Target, 4a-hydroxytetrahydrobiopterin dehydratase from Motilibacter: MADLTPEDVAKALERLPGWSGGTDRISRTVPCLPEGLLDRVHAAEEELDHHVVVEQGVGGTALVAWTHSRGCVTDRDVELALRINALLDHPGA

Starting antibody Fv, with heavy (HC) and light (LC) chains each numbered sequentially: VH: EVQLVESGGGLIQPGGSLRLSCSASEFSYNVRYETWVRQAPGKGLEWVSIIYNTGFISYADSVKGRFSISRDDSRNTLYLQMNSLRAEDTAVYYCARKESEEDESGEDVQKVIWGQGTMVTVSS VL: QSALTQPPSASGSPGQSVTISCTGTRSIVISDDDVSWYQQHPGKAPKLIISEGNIRPSGVPARFSGSKSGNRASLTVSGLQTEDEADYYCSSFDYRKAIFVFGTGTKVTVL

The predicted pose of the binder on its target:
Amino acid sequence: MADLTPEDVAKALERLPGWSGGTDRISRTVPCLPEGLLDRVHAAEEELDHHVVVEQGVGGTALVAWTHSRGCVTDRDVELALRINALLDHPGA
Amino acid sequence: EVQLVESGGGLIQPGGSLRLSCSASEFSYNVRYETWVRQAPGKGLEWVSIIYNTGFISYADSVKGRFSISRDDSRNTLYLQMNSLRAEDTAVYYCARKESEEDESGEDVQKVIWGQGTMVTVSS
Amino acid sequence: QSALTQPPSASGSPGQSVTISCTGTRSIVISDDDVSWYQQHPGKAPKLIISEGNIRPSGVPARFSGSKSGNRASLTVSGLQTEDEADYYCSSFDYRKAIFVFGTGTKVTVL
Repeated sequence: MADLTPEDVAKALERLPGWSGGTDRISRTVPCLPEGLLDRVHAAEEELDHHVVVEQGVGGTALVAWTHSRGCVTDRDVELALRINALLDHPGA
Repeated sequence: EVQLVESGGGLIQPGGSLRLSCSASEFSYNVRYETWVRQAPGKGLEWVSIIYNTGFISYADSVKGRFSISRDDSRNTLYLQMNSLRAEDTAVYYCARKESEEDESGEDVQKVIWGQGTMVTVSS
Repeated sequence: QSALTQPPSASGSPGQSVTISCTGTRSIVISDDDVSWYQQHPGKAPKLIISEGNIRPSGVPARFSGSKSGNRASLTVSGLQTEDEADYYCSSFDYRKAIFVFGTGTKVTVL
């Protein structure tokens, strides 16, 4: 598990449409999370042994990733974010 | 070697306020977070508040709105402002600092430095 | 209040192994990058002995090891010594409240 520099985060975000943030955290807000998709996200979290904080708000559901033991974004957060994007792109698959 | 020393504990009435201080003997570039942890007499440990090196702050629900964590980098000191104190806030309060270091293989290894604690007693 | 569940006590003779469990909840998930273990002797501050599930800080003896299976973390103390008699706490992150929490604590007695 490796801490990401500001350059690393910027480069990772180029591969993560819908995600934004910095070295402290990255997040994606989904206005209408498809029913059952959060269960598939939880399954991916268990497989990767890494988790997001889920925040409900006016703009929808925010999925927030950072590595709590490190206090910053790591390569583990990016890997989970990529998996979540794959689930969001293919919600019925 | 970094040492942390808490001060500011004591006896206070319910509804009162105290400010705890945690002075560090050395500055460190490797701080991940600083935290207050408390332990009521004969009870287990409780996370109270965390301030990350990024500036992100979190509080336990039991203290939200009453306690405020802060730091003064020029004094190398962590603070906990405790307002509207209640009997259930009675505890030894520890400050702690989590740092990272690399081992001989270049792997990131975490360590936590603790103060010796300061006693806060909230009683009529 | 939700907390990580630990057995209240464990014991062993010198040279034996003791294993302490730490069971998560729905929101306090056992993950290697969130799990840590602390040792506390009477009247003393806690000491970090395992970080990120299985990493020992400098100066922690190799007889301390961490592992996990499902939503349960384990601390194993092999080659038990008299100075290992202490309280042990696990800690992990509560994803609903966005803060770390401690386990209920385990008192280890060396017989």

All structures and all effects of sequence changes were inferred from computational predictions, not measured.

## Trial 1

HC Y52W changed a CDR-H2 tyrosine that rested against target G71. The variant was predicted to lose affinity and was dropped. Tryptophan kept that contact, reached target W66 and hydrogen-bonded to the backbone of target H68, while HC D108 stopped packing against target R70. These contacts did not clearly explain the loss.

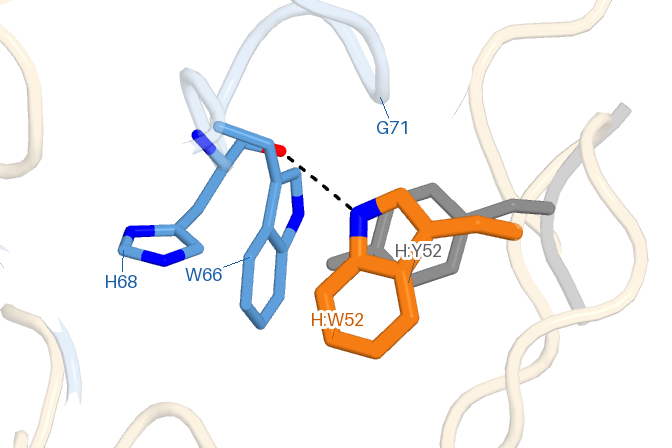
HC Y52W, with the old side chain in gray, the new one in orange and target W66, H68 and G71 in blue. Only one of the repeated predictions is pictured each time, with dashes for its possible hydrogen bonds; the discussion ignores those that don't recur across predictions.

## Trial 2

HC Y52R put a positive charge at the same position beside target G71. Predicted binding stayed about where it was, and the starting design remained the current lead. Arginine hydrogen-bonded to the target backbone at D24 and G71, but the salt bridge from HC D108 to target R70 disappeared. Gains and losses may have cancelled.

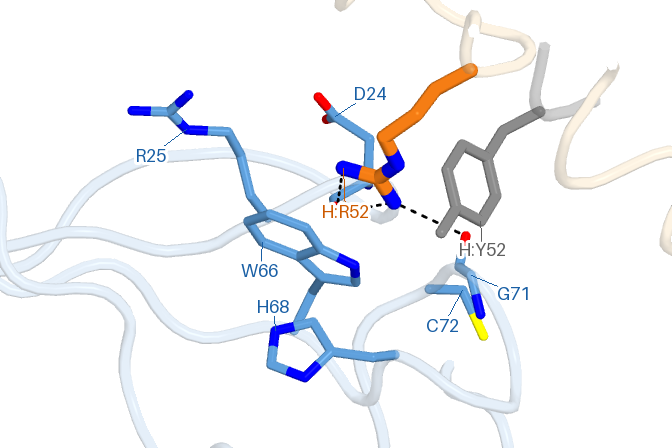
HC Y52R near target D24, W66 and G71.

## Trial 3

LC F100L replaced a CDR-L3 ring that lay against target H68. The change left the modelled binder about as sticky as before and was not kept. Leucine still touched target H68, suggesting that an aliphatic side chain could supply this contact.

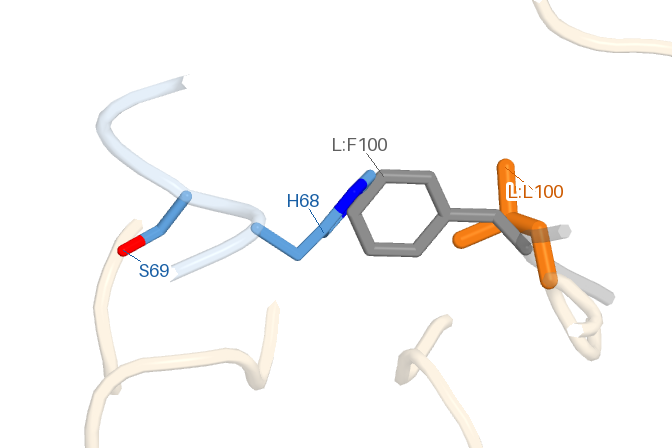
LC F100L beside target H68 and S69.

## Trial 4

HC Y52I exchanged the tyrosine on target G71 for a branched aliphatic residue. Carrying it, the binder was expected to attach less firmly, and the current lead stood. Isoleucine touched target W66 and G71. The HC D108 salt bridge was lost, but that had happened without penalty in trial 2, so the cause remained unclear.

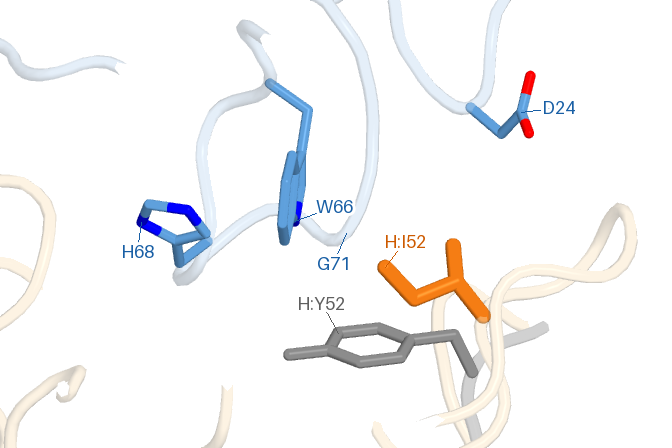
HC Y52I near target W66, H68 and G71.

## Trial 5

LC D33S shortened a CDR-L1 aspartate that touched target M1 and hydrogen-bonded to target H50 and, through its backbone, target S69. The variant lost predicted affinity and was discarded. Serine preserved the hydrogen bonds but no longer reached target M1, so the aspartate's size or charge probably mattered.

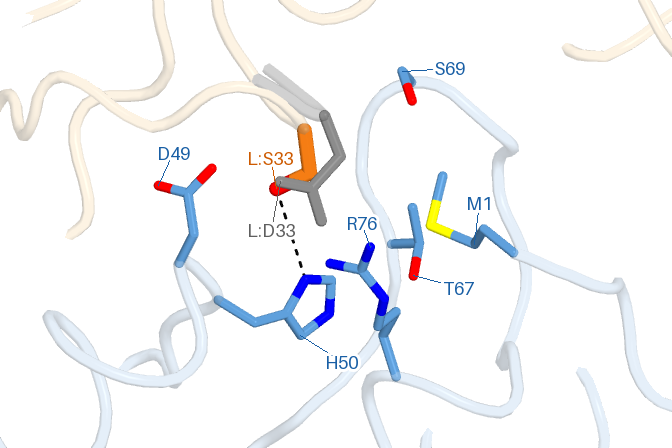
LC D33S among target M1, H50 and S69.

## Trial 6

HC F56I replaced a CDR-H2 phenylalanine lying against target R25 and W66. Here, predicted binding got far better, and the variant became the current lead. Isoleucine kept target W66 and contacted target D24 in place of R25. Elsewhere, LC Y95 gained a hydrogen bond to target H68, and LC S31 traded its hydrogen bonds to target D49 for packing. The smaller hydrophobic residue may have let both chains settle more favorably.

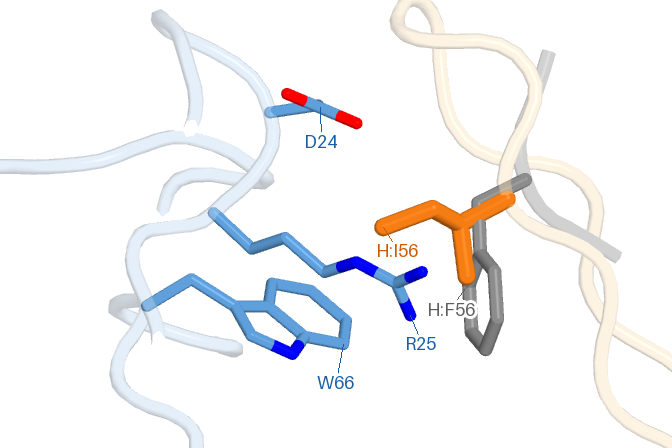
HC F56I beside target D24, R25 and W66.

## Trial 7

LC I30Y, S31L and Y95T were made together. In CDR-L1, LC I30 grazed target D49 and LC S31 rested on it. In CDR-L3, LC Y95 covered target H51, V52, V53 and H68. The changes rendered the binder far less sticky in the prediction and were rejected.

LC Y30 reached target H42 and E46, but LC L31 only brushed target D49, and LC T95 retained just target V53. Losing the broad aromatic contact was a plausible cause, though it was not isolated.

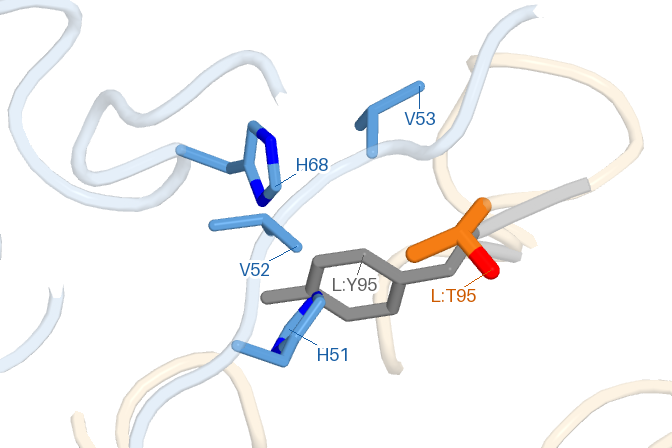
LC Y95T against target H51, V52, V53 and H68.

## Trial 8

LC D32S changed a CDR-L1 aspartate whose backbone hydrogen-bonded to target D49, leaving the negative charges close together. With this change, the binder was predicted to attach more firmly, and it became the current lead. Serine kept the backbone bond and added a side-chain hydrogen bond to target D49, while LC S31 gained a bond to target H51. Replacing a repelling charge with a hydroxyl donor likely helped.

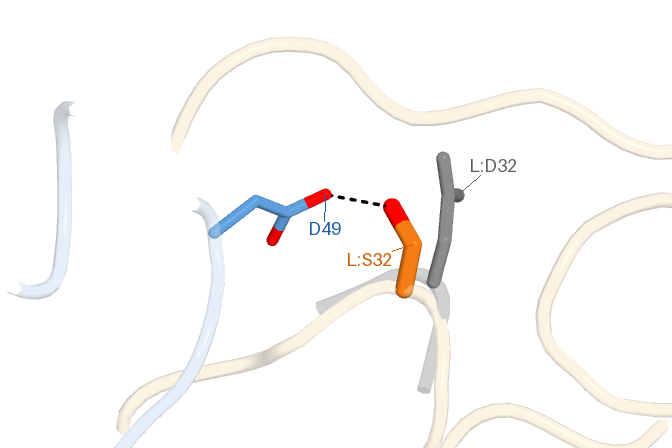
LC D32S next to target D49.

## Trial 9

LC V29K replaced a CDR-L1 valine in contact with target H51. The variant suffered a large loss of predicted affinity and was dropped. Lysine still touched target H51, but the LC S31 bond to that histidine vanished, as did the HC D108 salt bridge. A long, charged side chain may have fitted poorly where a compact nonpolar one had sat.

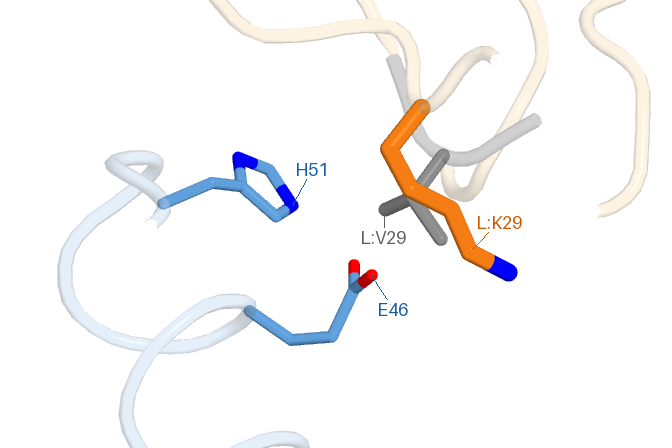
LC V29K near target E46 and H51.

## Trial 10

HC Y52W and N53R in CDR-H2 were combined with LC A98Q in CDR-L3. In the current lead, HC Y52 lay against target W66 and G71, and the other two residues made no stable target contact. Computed binding got better, and all three changes were carried forward.

HC W52 hydrogen-bonded to the backbone of target H68, and HC R53 skimmed target D3, R70, G71 and C72. LC Q98 met target V53 and hydrogen-bonded to target E55. Because HC Y52W alone had been unfavorable in trial 1, the gain probably depended on its companions or the altered background, but no single change could be credited.

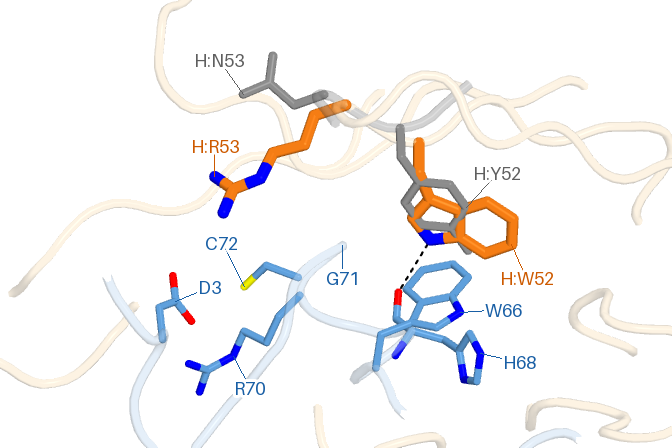
HC Y52W and N53R with target D3, W66, H68, R70, G71 and C72.

## Trial 11

This trial combined HC R53T, HC T54V and LC Y95W. In CDR-H2, HC R53 had only glancing contacts and HC T54 leaned on target D24, while LC Y95 spanned target H51 to V53 and H68. The set made the modelled binder far less sticky and was not kept.

HC T53 had no lasting contact, HC V54 stayed on target D24, and LC W95 missed target H68. LC Q98 also let go of target V53 and E55. The larger ring may have disturbed CDR-L3, although the three effects could not be separated.

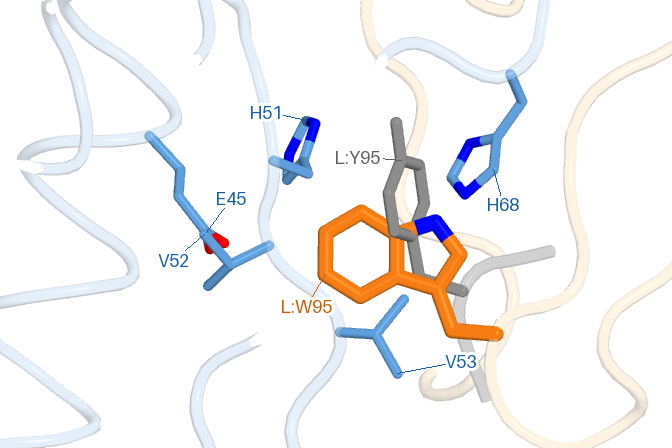
LC Y95W near target E45, H51, V52, V53 and H68.

## Trial 12

LC F93Y added a hydroxyl to a CDR-L3 ring resting on target H68. Carrying it, the binder was expected to attach about as firmly, and the current lead was retained. The contacts were unchanged, suggesting that the hydroxyl was accommodated but found no partner on the target.

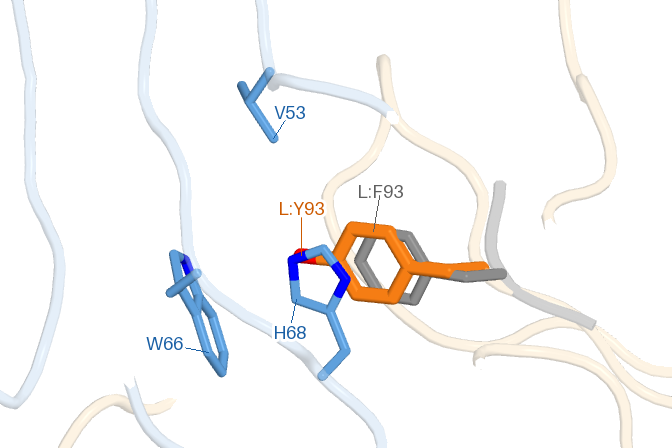
LC F93Y near target V53, W66 and H68.

## Trial 13

LC D33Y, F93I and F100A were introduced together. The aspartate had contacted target M1, H50 and S69, and both phenylalanines had pressed against target H68. The variant was predicted to lose much affinity and was discarded.

LC Y33 reached target R76 but lacked the hydrogen bond to target H50. LC I93 still met target H68, whereas LC A100 did not, and HC W52 lost its bond to that residue's backbone. Weaker support around either histidine could have contributed.

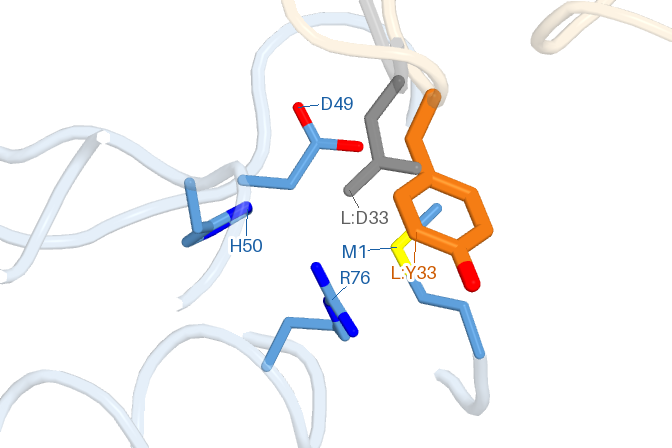
LC D33Y among target M1, D49, H50 and R76.

## Trial 14

LC Q98W replaced the glutamine that touched target V53 and hydrogen-bonded to target E55. In this case, predicted binding got far worse, and glutamine stayed. Tryptophan kept both interactions and added packing against target R25, E55 and V64. The contacts did not account for the loss, though covering charged residues with a bulky ring may have carried a cost.

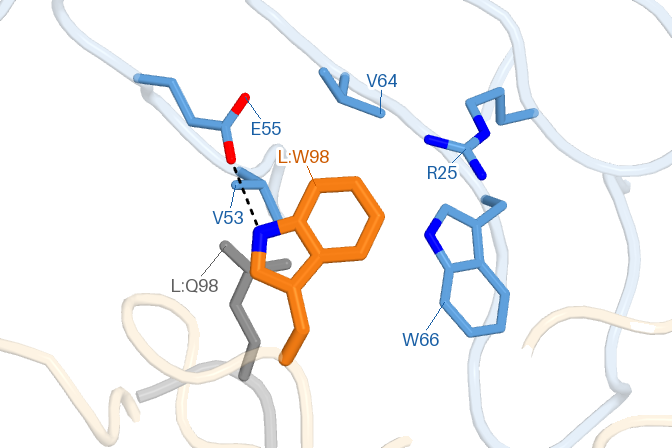
LC Q98W with target R25, V53, E55 and V64.

## Trial 15

HC Q110W was combined with LC D33Q and F93L. HC Q110, in CDR-H3, had lightly touched target S69 and R70. LC D33 had engaged target M1, H50 and S69, and LC F93 target H68. The changes rendered the binder far less sticky in the prediction and were rejected. The complex could not be modelled reliably, so neither new contacts nor a cause could be assigned.

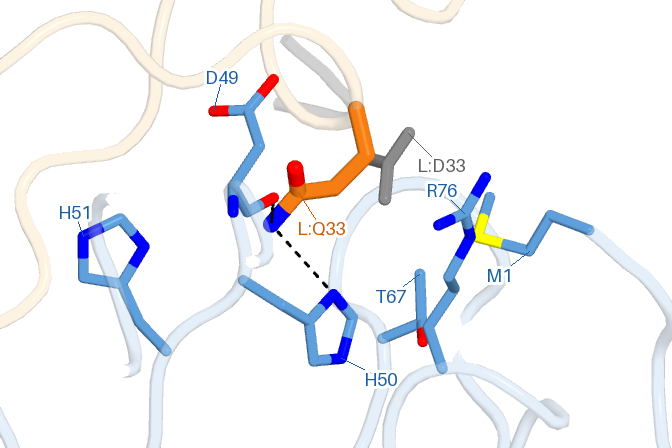
LC D33Q with target M1, D49, H50 and R76.

## Trial 16

LC Y95W, this time alone, enlarged the ring covering target H51, V52, V53 and H68. The binder was predicted to attach less firmly, and tyrosine was retained. Tryptophan touched the same residues, which suggested that ring shape or the tyrosine hydroxyl mattered. The loss was smaller than in trial 11, implying that the HC changes had added to the penalty there.

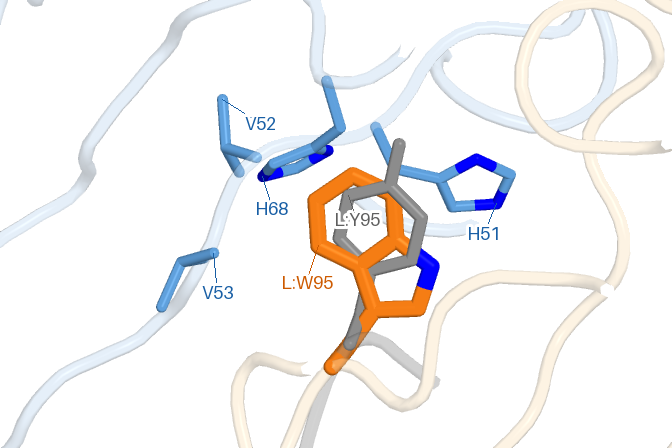
LC Y95W against target H51, V52, V53 and H68.

## Trial 17

LC Y95D put a short acidic residue in place of the same tyrosine on target H51 to V53 and H68. The variant showed a large drop in predicted affinity and was set aside. No dependable binding pose emerged. A carboxylate would presumably cover this partly nonpolar patch poorly and be costly to bury.

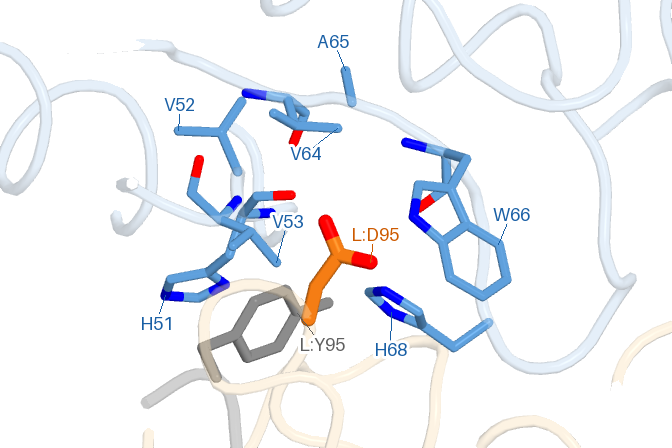
LC Y95D laid onto the earlier design's pose, with target H51, V52, V53 and H68.

## Trial 18

LC F93N replaced the phenylalanine on target H68 with a small polar residue. Modelled binding got worse, and the change was not kept. Asparagine still touched target H68, but HC W52 lost its packing against target G71, LC E52 its packing against target S69, and LC S31 its bond to target H51. Since tyrosine had been tolerated, an aromatic ring here may have supported the surrounding interface.

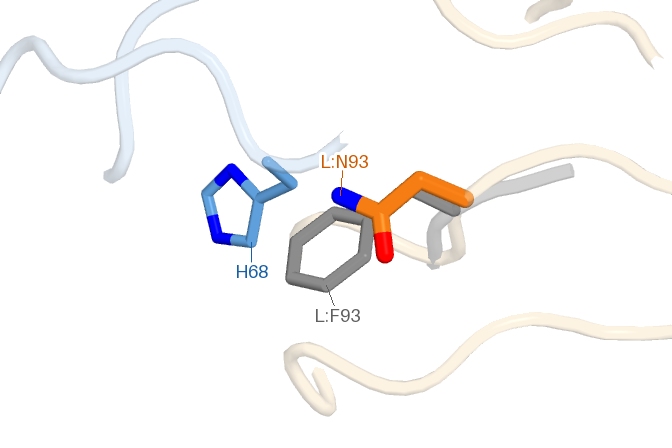
LC F93N beside target H68.

## The final design and the target's preferences

The best design came from trial 10 and carried HC Y52W, N53R and F56I with LC D32S and A98Q. It was predicted to bind far better than the starting design, and its interface was modelled with confidence.

Final sequence: VH: EVQLVESGGGLIQPGGSLRLSCSASEFSYNVRYETWVRQAPGKGLEWVSIIWRTGIISYADSVKGRFSISRDDSRNTLYLQMNSLRAEDTAVYYCARKESEEDESGEDVQKVIWGQGTMVTVSS VL: QSALTQPPSASGSPGQSVTISCTGTRSIVISSDDVSWYQQHPGKAPKLIISEGNIRPSGVPARFSGSKSGNRASLTVSGLQTEDEADYYCSSFDYRKQIFVFGTGTKVTVL

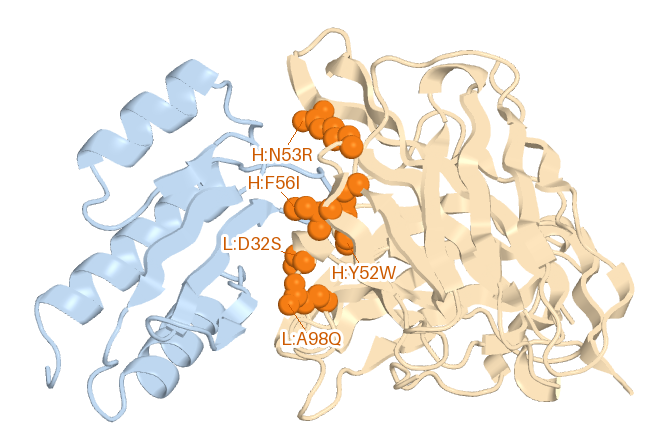
The final complex, with the target in pale blue, the binder in pale orange and the side chains that differ from the start as orange spheres.

In CDR-L3, the predictions favored tyrosine at LC 95 across target H51 to V53 and H68, and an aromatic ring at LC 93 against target H68. Either phenylalanine or leucine served at LC 100. In CDR-L1, they favored compact valine at LC 29 on target H51, neutral serine at LC 32 beside target D49, and aspartate at LC 33 for target M1 and H50.

In CDR-H2, isoleucine at HC 56 against target W66 gave the largest predicted gain. Tryptophan at HC 52, arginine at HC 53 and glutamine at LC 98 were favored only as a set. Salt bridges joined HC R32 to target D3, HC D108 and LC E52 to target R70, and LC K68 to target D49, although these binder positions were never varied.

The predictions argued against an acidic residue at LC 32 or LC 95, lysine at LC 29, serine at LC 33, asparagine at LC 93 and isoleucine at HC 52. They also disfavored tryptophan at LC 95 or LC 98, where the larger ring weakened predicted binding even when it preserved or extended contact with the target.